User: What chemical problem does this site on the DUF306 domain-containing protein from Fibrisoma pose for a nanobody?

Target: MFALMSFTGCDREELLNPTNPTQLTGTWRLIAPTSPYAITLQLAVNVSASTIPGVMPFDVTGQSAVNNYFALLTTSANGDVSIGGIGATKKAGPAEAMQFEQTYFSNLSAITRYELTNQNRLRLYYGENGTKVLIYERDK

Starting nanobody: QVQLVESGGGLVQAGGSLRLSCAASGFTFRINIMAWYRQAPGKEREWVAAIIPGLNETKYADSVKGRFTISRDNAKNTVYLQMNSLKPEDTAVYYCYVHSVTNYWGQGTQVTVSA

Modelled complex:
Amino acid sequence: MFALMSFTGCDREELLNPTNPTQLTGTWRLIAPTSPYAITLQLAVNVSASTIPGVMPFDVTGQSAVNNYFALLTTSANGDVSIGGIGATKKAGPAEAMQFEQTYFSNLSAITRYELTNQNRLRLYYGENGTKVLIYERDK
Amino acid sequence: QVQLVESGGGLVQAGGSLRLSCAASGFTFRINIMAWYRQAPGKEREWVAAIIPGLNETKYADSVKGRFTISRDNAKNTVYLQMNSLKPEDTAVYYCYVHSVTNYWGQGTQVTVSA
Repeated sequence: MFALMSFTGCDREELLNPTNPTQLTGTWRLIAPTSPYAITLQLAVNVSASTIPGVMPFDVTGQSAVNNYFALLTTSANGDVSIGGIGATKKAGPAEAMQFEQTYFSNLSAITRYELTNQNRLRLYYGENGTKVLIYERDK
Repeated sequence: QVQLVESGGGLVQAGGSLRLSCAASGFTFRINIMAWYRQAPGKEREWVAAIIPGLNETKYADSVKGRFTISRDNAKNTVYLQMNSLKPEDTAVYYCYVHSVTNYWGQGTQVTVSA
């Protein structure tokens, strides 16, 4: 599916992630798909919690279209990712926003692979054969 | 409160098998990782095997790959370590480990493999 084609001229950060998952920490802002809402993904690692080579758990918090949400996210050194069941506050909002939020949660819950480029762009792949993607930019 | 109860340790001849169990209870949060660690006398605790439910992955330390199998029974919330082709160097106290919101450790069960 994914092949690394080139060892020339590329930024090494694009090629070497996911072997340093602590670089995922921080607040990320969704930039694709286009959203009329400020959707965030905040990742924090408990460095004392992981003693398994190549595996790193993260606490997830964030703001979706209507609700705040939280989850547990686990990465592996080979670029695999999983997010557990997403919990959210129970605020009601406009029907459009609620639909967008449910779609966002559905897509987020289905991620299987990640890539981090230049420490500032996070891609979470989902869908059959990893053909769909959530793209975030670091919020700093 | 969270409890991890290990069982199945004991004395076995080299080449033999044992099955360790770890029954987990008291969780109100989902579990990220279930794993086995071991500590031999005079050595640091080392990771042996892990099951990561969300990734549908099992992982093994090189020293046990092909001989040990980790598995989970979700209905019983129990993780197992099937240890085959045991060697004297597998002698250690084996600890169950669970990560959910924080880290949880069992009390350990002794495995002794005689030559």

Expert: The site mixes greasy and polar groups. A loop bearing isoleucine, proline and valine lies near strands that present leucine, small hydroxyl side chains and an aspartate. A binder has to cover the hydrocarbon without stranding polar groups that give up their water. All structures and outcomes here come from a structural model, so they are plausible predictions that no measurement has verified.

Numbering runs sequentially along each chain, not by an antibody scheme. Mutations are always in the nanobody, and each mutant is compared with the parent, the best design up to that point.

User: Does Gly54Ala, in CDR2, favour binding or disfavour it?

Expert: It is predicted to disfavour it. Gly54 only grazes target Ser82, and with alanine the model finds no reliable binding arrangement. The loop may depend on backbone angles that glycine adopts more easily than other residues.

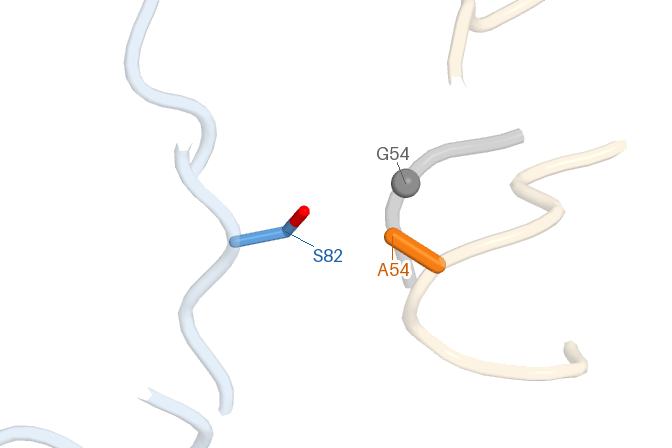
Gly54Ala near target Ser82, with the old side chain in gray, the new one in orange and target residues in blue. In every panel, a dashed line is a polar contact in that particular model; only those that persist from model to model count as bonds in the text.

User: Does Asn56Gly, also in CDR2, make this a better binder?

Expert: No, a far worse one in the model, with no dependable placement on the target. Asn56 has no lasting target contact, so the contacts leave this unexplained. It may help hold the loop's shape.

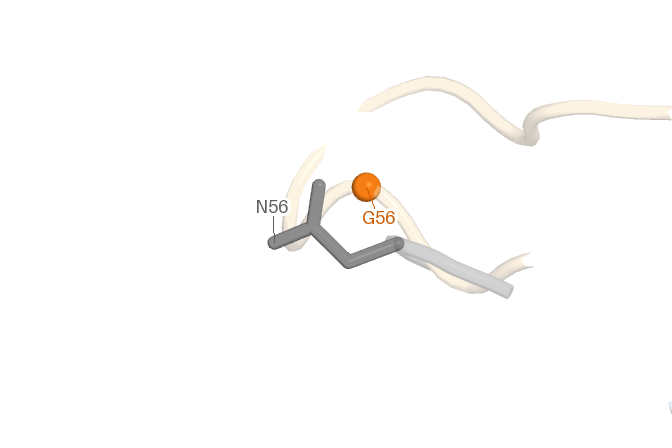
Asn56Gly, with no target residue near enough to draw.

User: How would you classify Phe29Ser, in CDR1: enhancing, neutral or detrimental for affinity?

Expert: Enhancing, by prediction. Neither residue touches the target steadily, so the effect is probably indirect. Neighbouring Arg30 gains a hydrogen bond to the backbone of target Ile83, while the nanobody's Asn103 leaves target Ala49. Removing the ring may let CDR1 settle differently. This mutant becomes the parent.

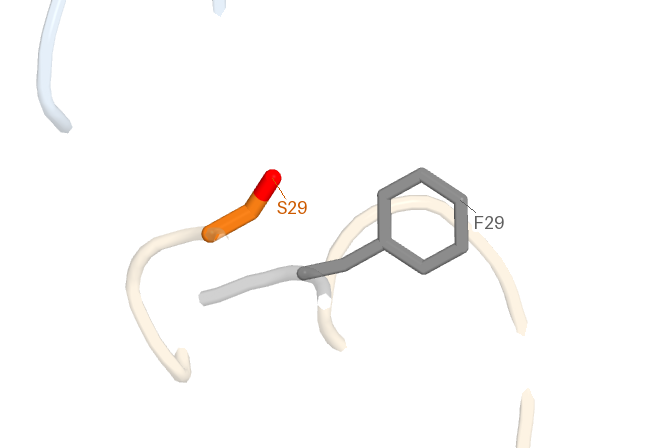
Phe29Ser, with no target residue within drawing distance.

User: Do Ala50Phe in CDR2 and Ser100Phe in CDR3 strengthen the hold on the target?

Expert: No, predicted binding gets much weaker. In the parent, Ala50 rests against target Ile52 and Ser100 brushes target Leu72, but the mutant has no convincing bound structure. Either ring could crowd the interface, and the pair does not reveal which matters.

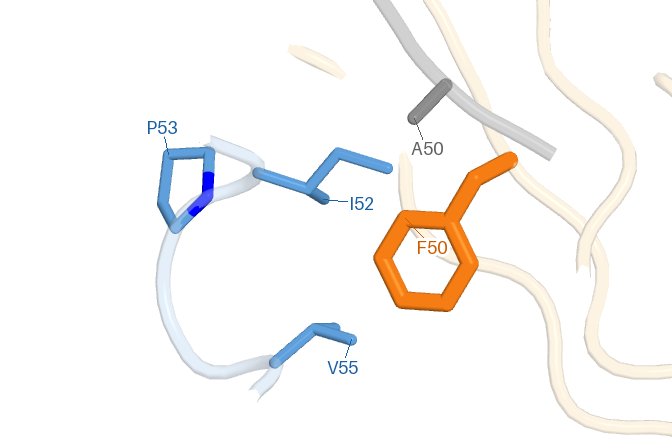
Ala50Phe beside target Ile52, Pro53 and Val55.

User: On the parent carrying Ser29, does Gly54Ala favour binding or disfavour it?

Expert: The prediction is that it disfavours it. Here the Gly54 backbone hydrogen-bonds to target Ser82, whereas alanine only skims that serine. The nanobody's Asn103 also loses a hydrogen bond to target Ser48. Even a methyl group seems enough to disturb the loop's approach.

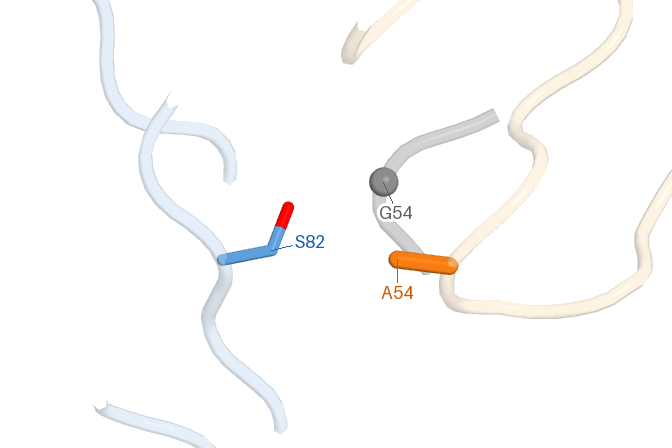
Gly54Ala next to target Ser82.

User: Do Ala50Glu and Leu55Ala, both in CDR2, make a better binder?

Expert: No, the modelled binder is much worse and cannot be placed with confidence. Glutamate would bring a charge to greasy target Ile52, while alanine would remove most of the side chain lying across target Asp80, Val81 and Ser82. Both could contribute.

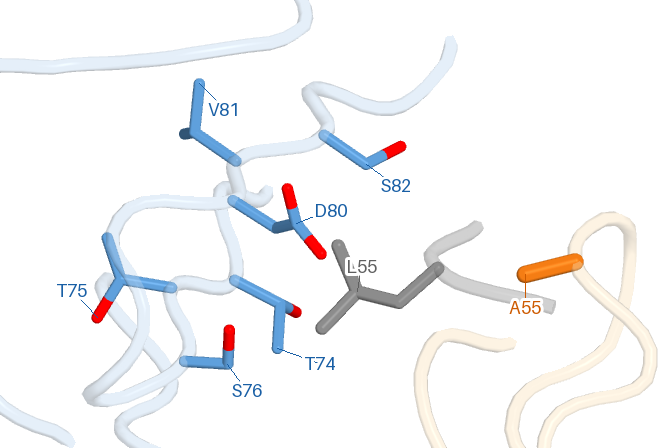
Leu55Ala laid onto the parent's pose, with target Thr74, Thr75, Ser76, Asp80, Val81 and Ser82.

User: Are Leu55Tyr and Glu57Lys, in CDR2, enhancing, neutral or detrimental together?

Expert: Detrimental to predicted affinity. Lys57 replaces a like-charge encounter with target Asp80 by a salt bridge, but Tyr55 keeps none of leucine's steady contacts. Elsewhere, the nanobody's Asn32 trades packing on target Leu72 for hydrogen bonds to its backbone and to target Ser82, and its Val101 reaches target Phe70. These gains apparently fail to repay the lost packing, though lysine alone is untested.

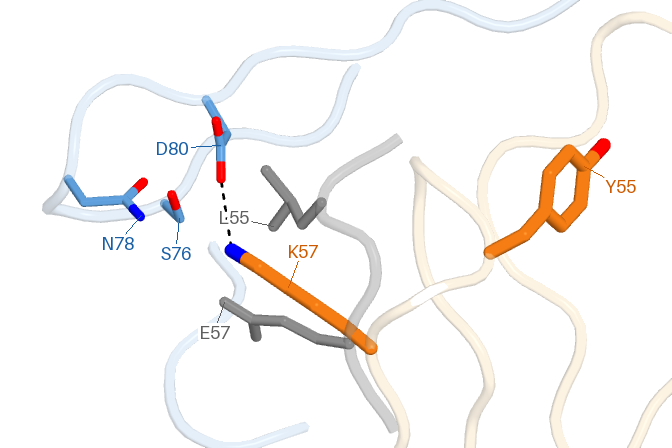
Leu55Tyr and Glu57Lys near target Ser76, Asn78 and Asp80, with the parent laid onto the new pose.

User: Does Ile33Val, in CDR1, strengthen the hold?

Expert: No, binding is expected to weaken. The nanobody's Ile33 sits against target Ile52, while valine, one carbon shorter, only just reaches that residue and target Thr74. In this parent, the lost reach probably leaves the hydrophobic contact too loose.

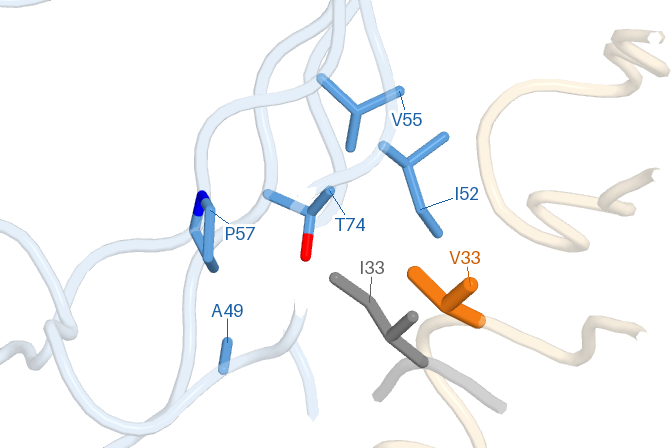
Ile33Val among target Ala49, Ile52, Val55, Pro57 and Thr74.

User: Does Leu55Val favour binding or disfavour it?

Expert: It disfavours it in the model. Leucine spans target Asp80, Val81 and Ser82, but valine merely brushes Asp80. Framework Tyr37 gains a hydrogen bond to the backbone of target Ser48, and the nanobody's Glu57 moves away from Asp80, yet neither compensates. Being hydrophobic seems insufficient here without leucine's length and shape.

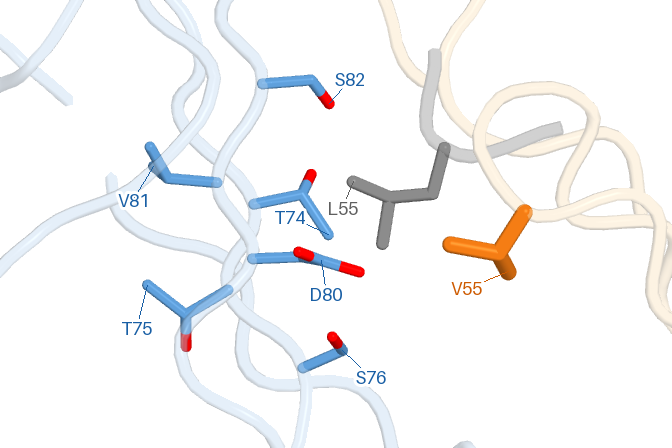
Leu55Val facing target Thr74, Thr75, Ser76, Asp80, Val81 and Ser82.

User: Do Ala50His and Gly54Tyr make a better binder?

Expert: No, a worse one, as computed. His50 still lies against target Ile52, so a ring can fit there. Tyr54, however, lacks glycine's backbone hydrogen bond to target Ser82, and the nanobody's Lys59 slips off target Val55. Losing the glycine could be enough, but histidine may share the blame.

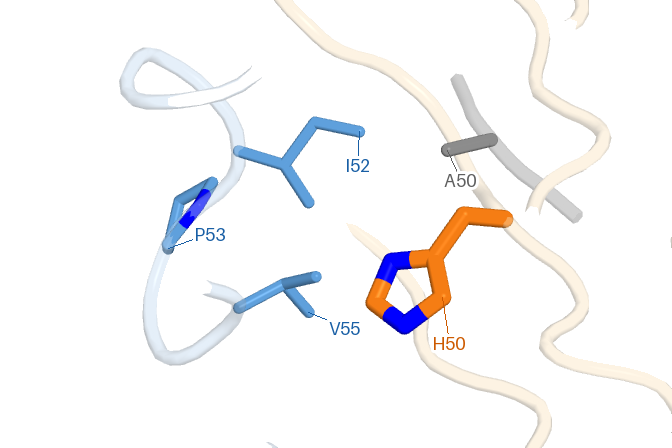
Ala50His beside target Ile52, Pro53 and Val55.

User: How do Gly54Lys and Ser100Glu classify: enhancing, neutral or detrimental?

Expert: They are predicted to be detrimental. Lys54 gives up the backbone bond to target Ser82, leaning on that residue instead and bonding to the backbone of target Ser109 and Ile111. Glu100 only skirts target Leu72, Gly84 and Gly85. CDR1 gains contacts, but the nanobody's Leu55 comes off target Val81 and its Asn32 stops packing on target Leu72. Exposed hydrogen bonds compete with water, so the new ones may be worth little.

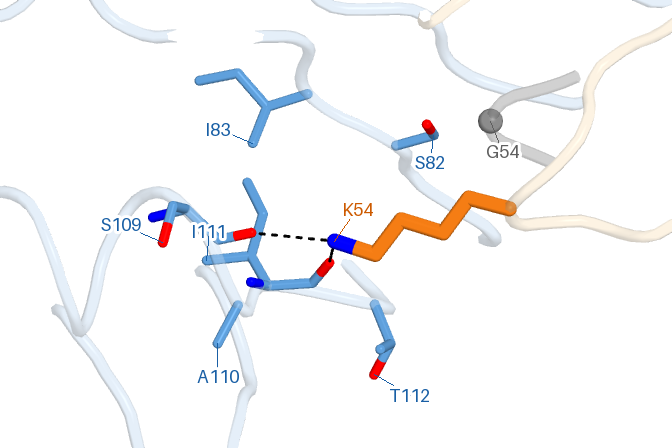
Gly54Lys with target Ser82, Ile83, Ser109, Ala110, Ile111 and Thr112.

User: Do His99Leu and Thr102Glu, in CDR3, strengthen the hold?

Expert: Yes, predicted binding is much stronger. His99 hydrogen-bonds to target Asn46 and touches target Leu72. Leucine forgoes the bond but nestles against both Pro57 and Leu72 of the target, burying hydrocarbon against hydrocarbon. The nanobody's Leu55 also reaches target Ser76. Position 102 has no steady contact before or after, which makes leucine the likelier cause, though it is not isolated. Both mutations pass into the new parent.

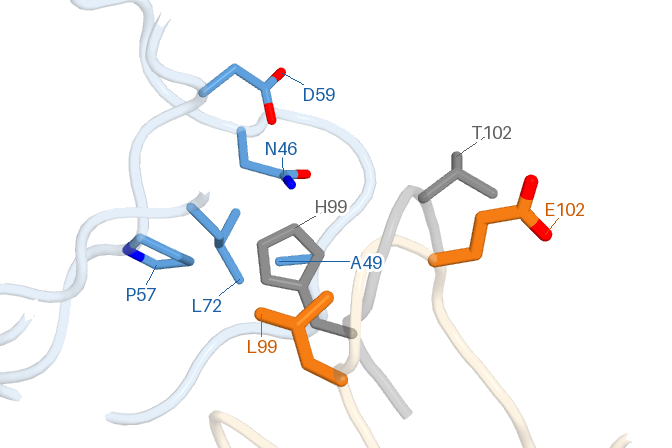
His99Leu and Thr102Glu, with target Asn46, Ala49, Pro57, Asp59 and Leu72.

User: Do Asn32Gly and Ile33Thr, in CDR1, favour binding or disfavour it?

Expert: They strongly disfavour it, the model suggests. Glycine loses asparagine's contact with target Leu72, and the smaller, polar threonine hardly reaches target Ile52 and Thr74. CDR2 loosens too, with the nanobody's Ile52 leaving target Val55 and its Leu55 leaving target Ser76. Trimming both residues may remove support for the neighbouring loop.

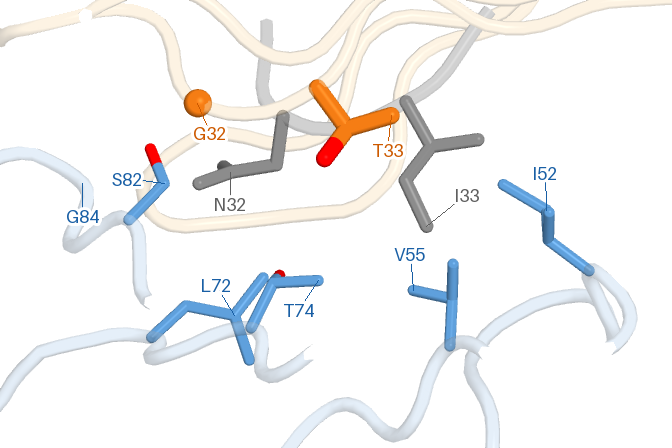
Asn32Gly and Ile33Thr, with target Ile52, Val55, Leu72, Thr74, Ser82 and Gly84.

User: Does Leu55Ala on its own make a better binder?

Expert: No, the prediction is a worse one. Leucine covers target Ser76, Asp80, Val81 and Ser82, whereas alanine just grazes Ser82. The nanobody's Asn32 gains a bond to the backbone of target Leu72 and its Leu99 reaches target Ala49, but that seems too little to offset the uncovered strand.

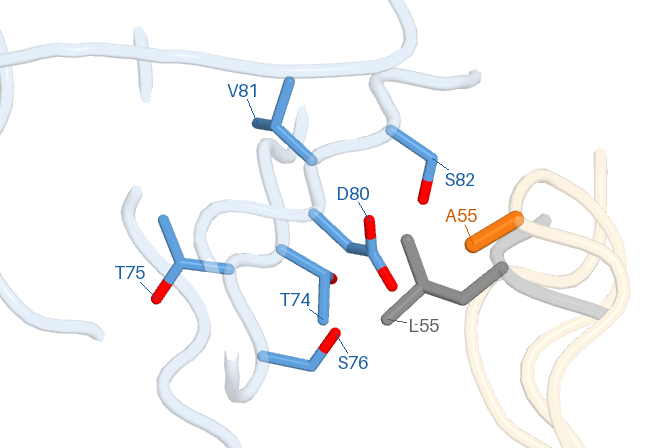
Leu55Ala opposite target Thr74, Thr75, Ser76, Asp80, Val81 and Ser82.

User: Is Ile33Val with Ile52Leu, in CDR2, enhancing, neutral or detrimental?

Expert: Enhancing for computed affinity. Val33 again makes only glancing contact with target Ile52 and Thr74, and Leu52 keeps isoleucine's packing on target Val55. Around them, the nanobody's Asn32 gains hydrogen bonds to target Thr74 and the target Leu72 backbone, while its Lys59 bonds to target Ser76, which Leu55 no longer touches.

Valine alone hurt an earlier parent, so its effect may depend on Leu52 or on the altered CDR3. The pair is carried forward as the parent.

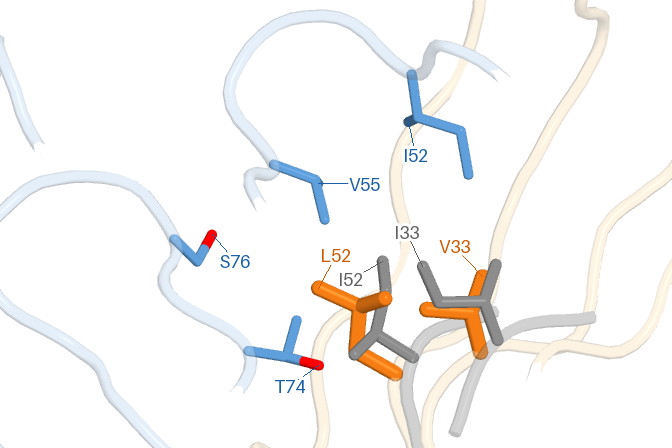
Ile52Leu and Ile33Val, with target Ile52, Val55, Thr74 and Ser76.

User: Do Ala50Gly and Lys59Leu, in CDR2, strengthen the hold?

Expert: No, modelled binding gets weaker. Glycine removes the methyl that meets target Ile52. Lysine lays its hydrocarbon stem on target Val55 and bonds through its amine to target Ser76, but leucine cannot make that bond and only brushes target Ile52 and Val55. Either loss could matter.

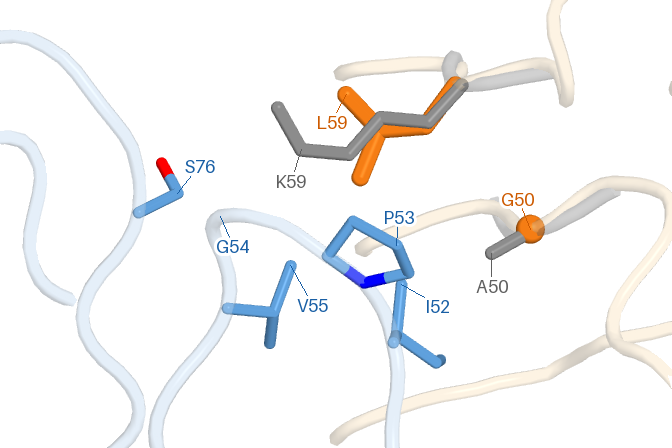
Lys59Leu and Ala50Gly, with target Ile52, Pro53, Gly54, Val55 and Ser76.

User: Do Gly54Thr and Leu55Asp favour binding or disfavour it?

Expert: They are predicted to disfavour it heavily. Thr54 touches target Val81, Ser82 and Thr112 only lightly, and Asp55 loses all of leucine's packing, perhaps repelled by target Asp80. The nanobody's Lys59 loses its bond to target Ser76, although its Tyr97 gains contact with target Ile52. Threonine may also strain a bend suited to glycine.

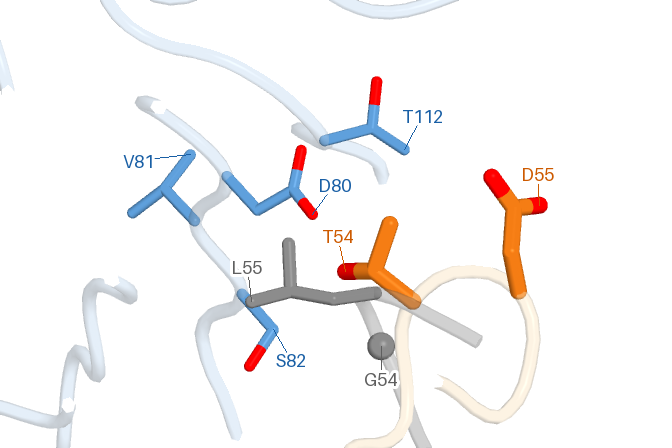
Leu55Asp and Gly54Thr near target Asp80, Val81, Ser82 and Thr112, with the parent laid onto the new pose.

User: Do Arg30Ser in CDR1 and Tyr97Phe in CDR3 make a better binder?

Expert: No, a far worse one by prediction. Arg30 bonds to the backbone of target Ile83 and lies on target Gly84, while serine offers only a bond to the backbone of target Gly85. Phe97 lacks the hydroxyl that bonds to the backbone of target Ser50 and shifts to target Ala49. Framework Tyr37 also loses its bonds to target Ser50 and Thr51, and Lys59 its bond to target Ser76. A polar network seems to unravel, though neither mutation can be singled out.

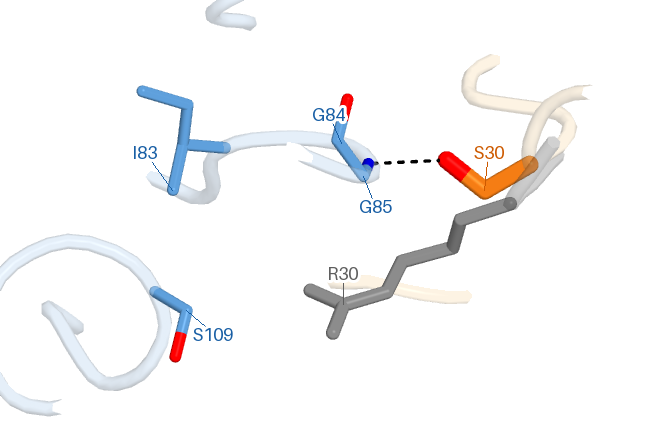
Arg30Ser with target Ile83, Gly84, Gly85 and Ser109.

User: Which design comes out best overall?

Expert: The one carrying Phe29Ser, Ile33Val, Ile52Leu, His99Leu and Thr102Glu. It is predicted to bind far better than the starting nanobody, with a confidently modelled interface.

Its sequence: QVQLVESGGGLVQAGGSLRLSCAASGFTSRINVMAWYRQAPGKEREWVAAILPGLNETKYADSVKGRFTISRDNAKNTVYLQMNSLKPEDTAVYYCYVLSVENYWGQGTQVTVSA

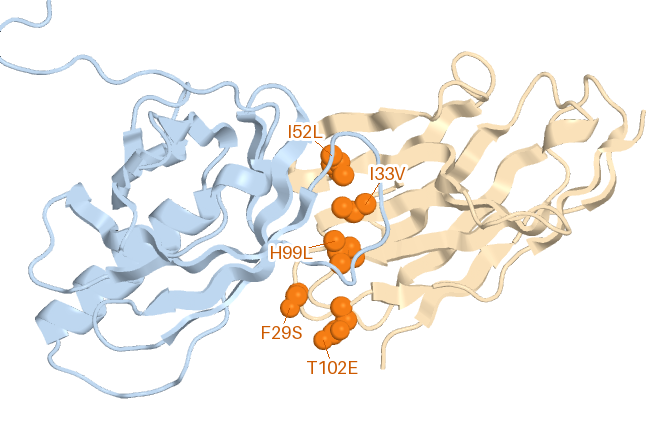
The whole final complex, with the target in pale blue, the nanobody in pale orange and side chains that differ from the start as orange spheres.

User: What does this target want from a binder?

Expert: The predictions favour fitted hydrophobic side chains bordered by hydrogen bonds. Nanobody Leu99 covers target Ala49, Pro57 and Leu72, and Leu55 lies along the target strand from Asp80 to Ser82. Nanobody Trp47, Ala50 and Leu52 meet the target loop at Ile52, Pro53 and Val55.

For polar partners, they favour nanobody Tyr37 and Tyr97 at target Ser50 and Thr51, Asn103 at target Ser48, Arg30 at the target Ile83 backbone, Asn32 at target Leu72 and Thr74, and Lys59 at target Ser76. Away from direct contact, serine does better than phenylalanine at nanobody position 29.

They argue against replacing the nanobody's Gly54 or Leu55, turning its Asn56 into glycine, or shortening its residue 33 in isolation. Every change at its Ala50 also fares worse, though always alongside another mutation. In these models, a new salt bridge or extra hydrogen bonds are no guarantee of stronger binding when close packing is lost.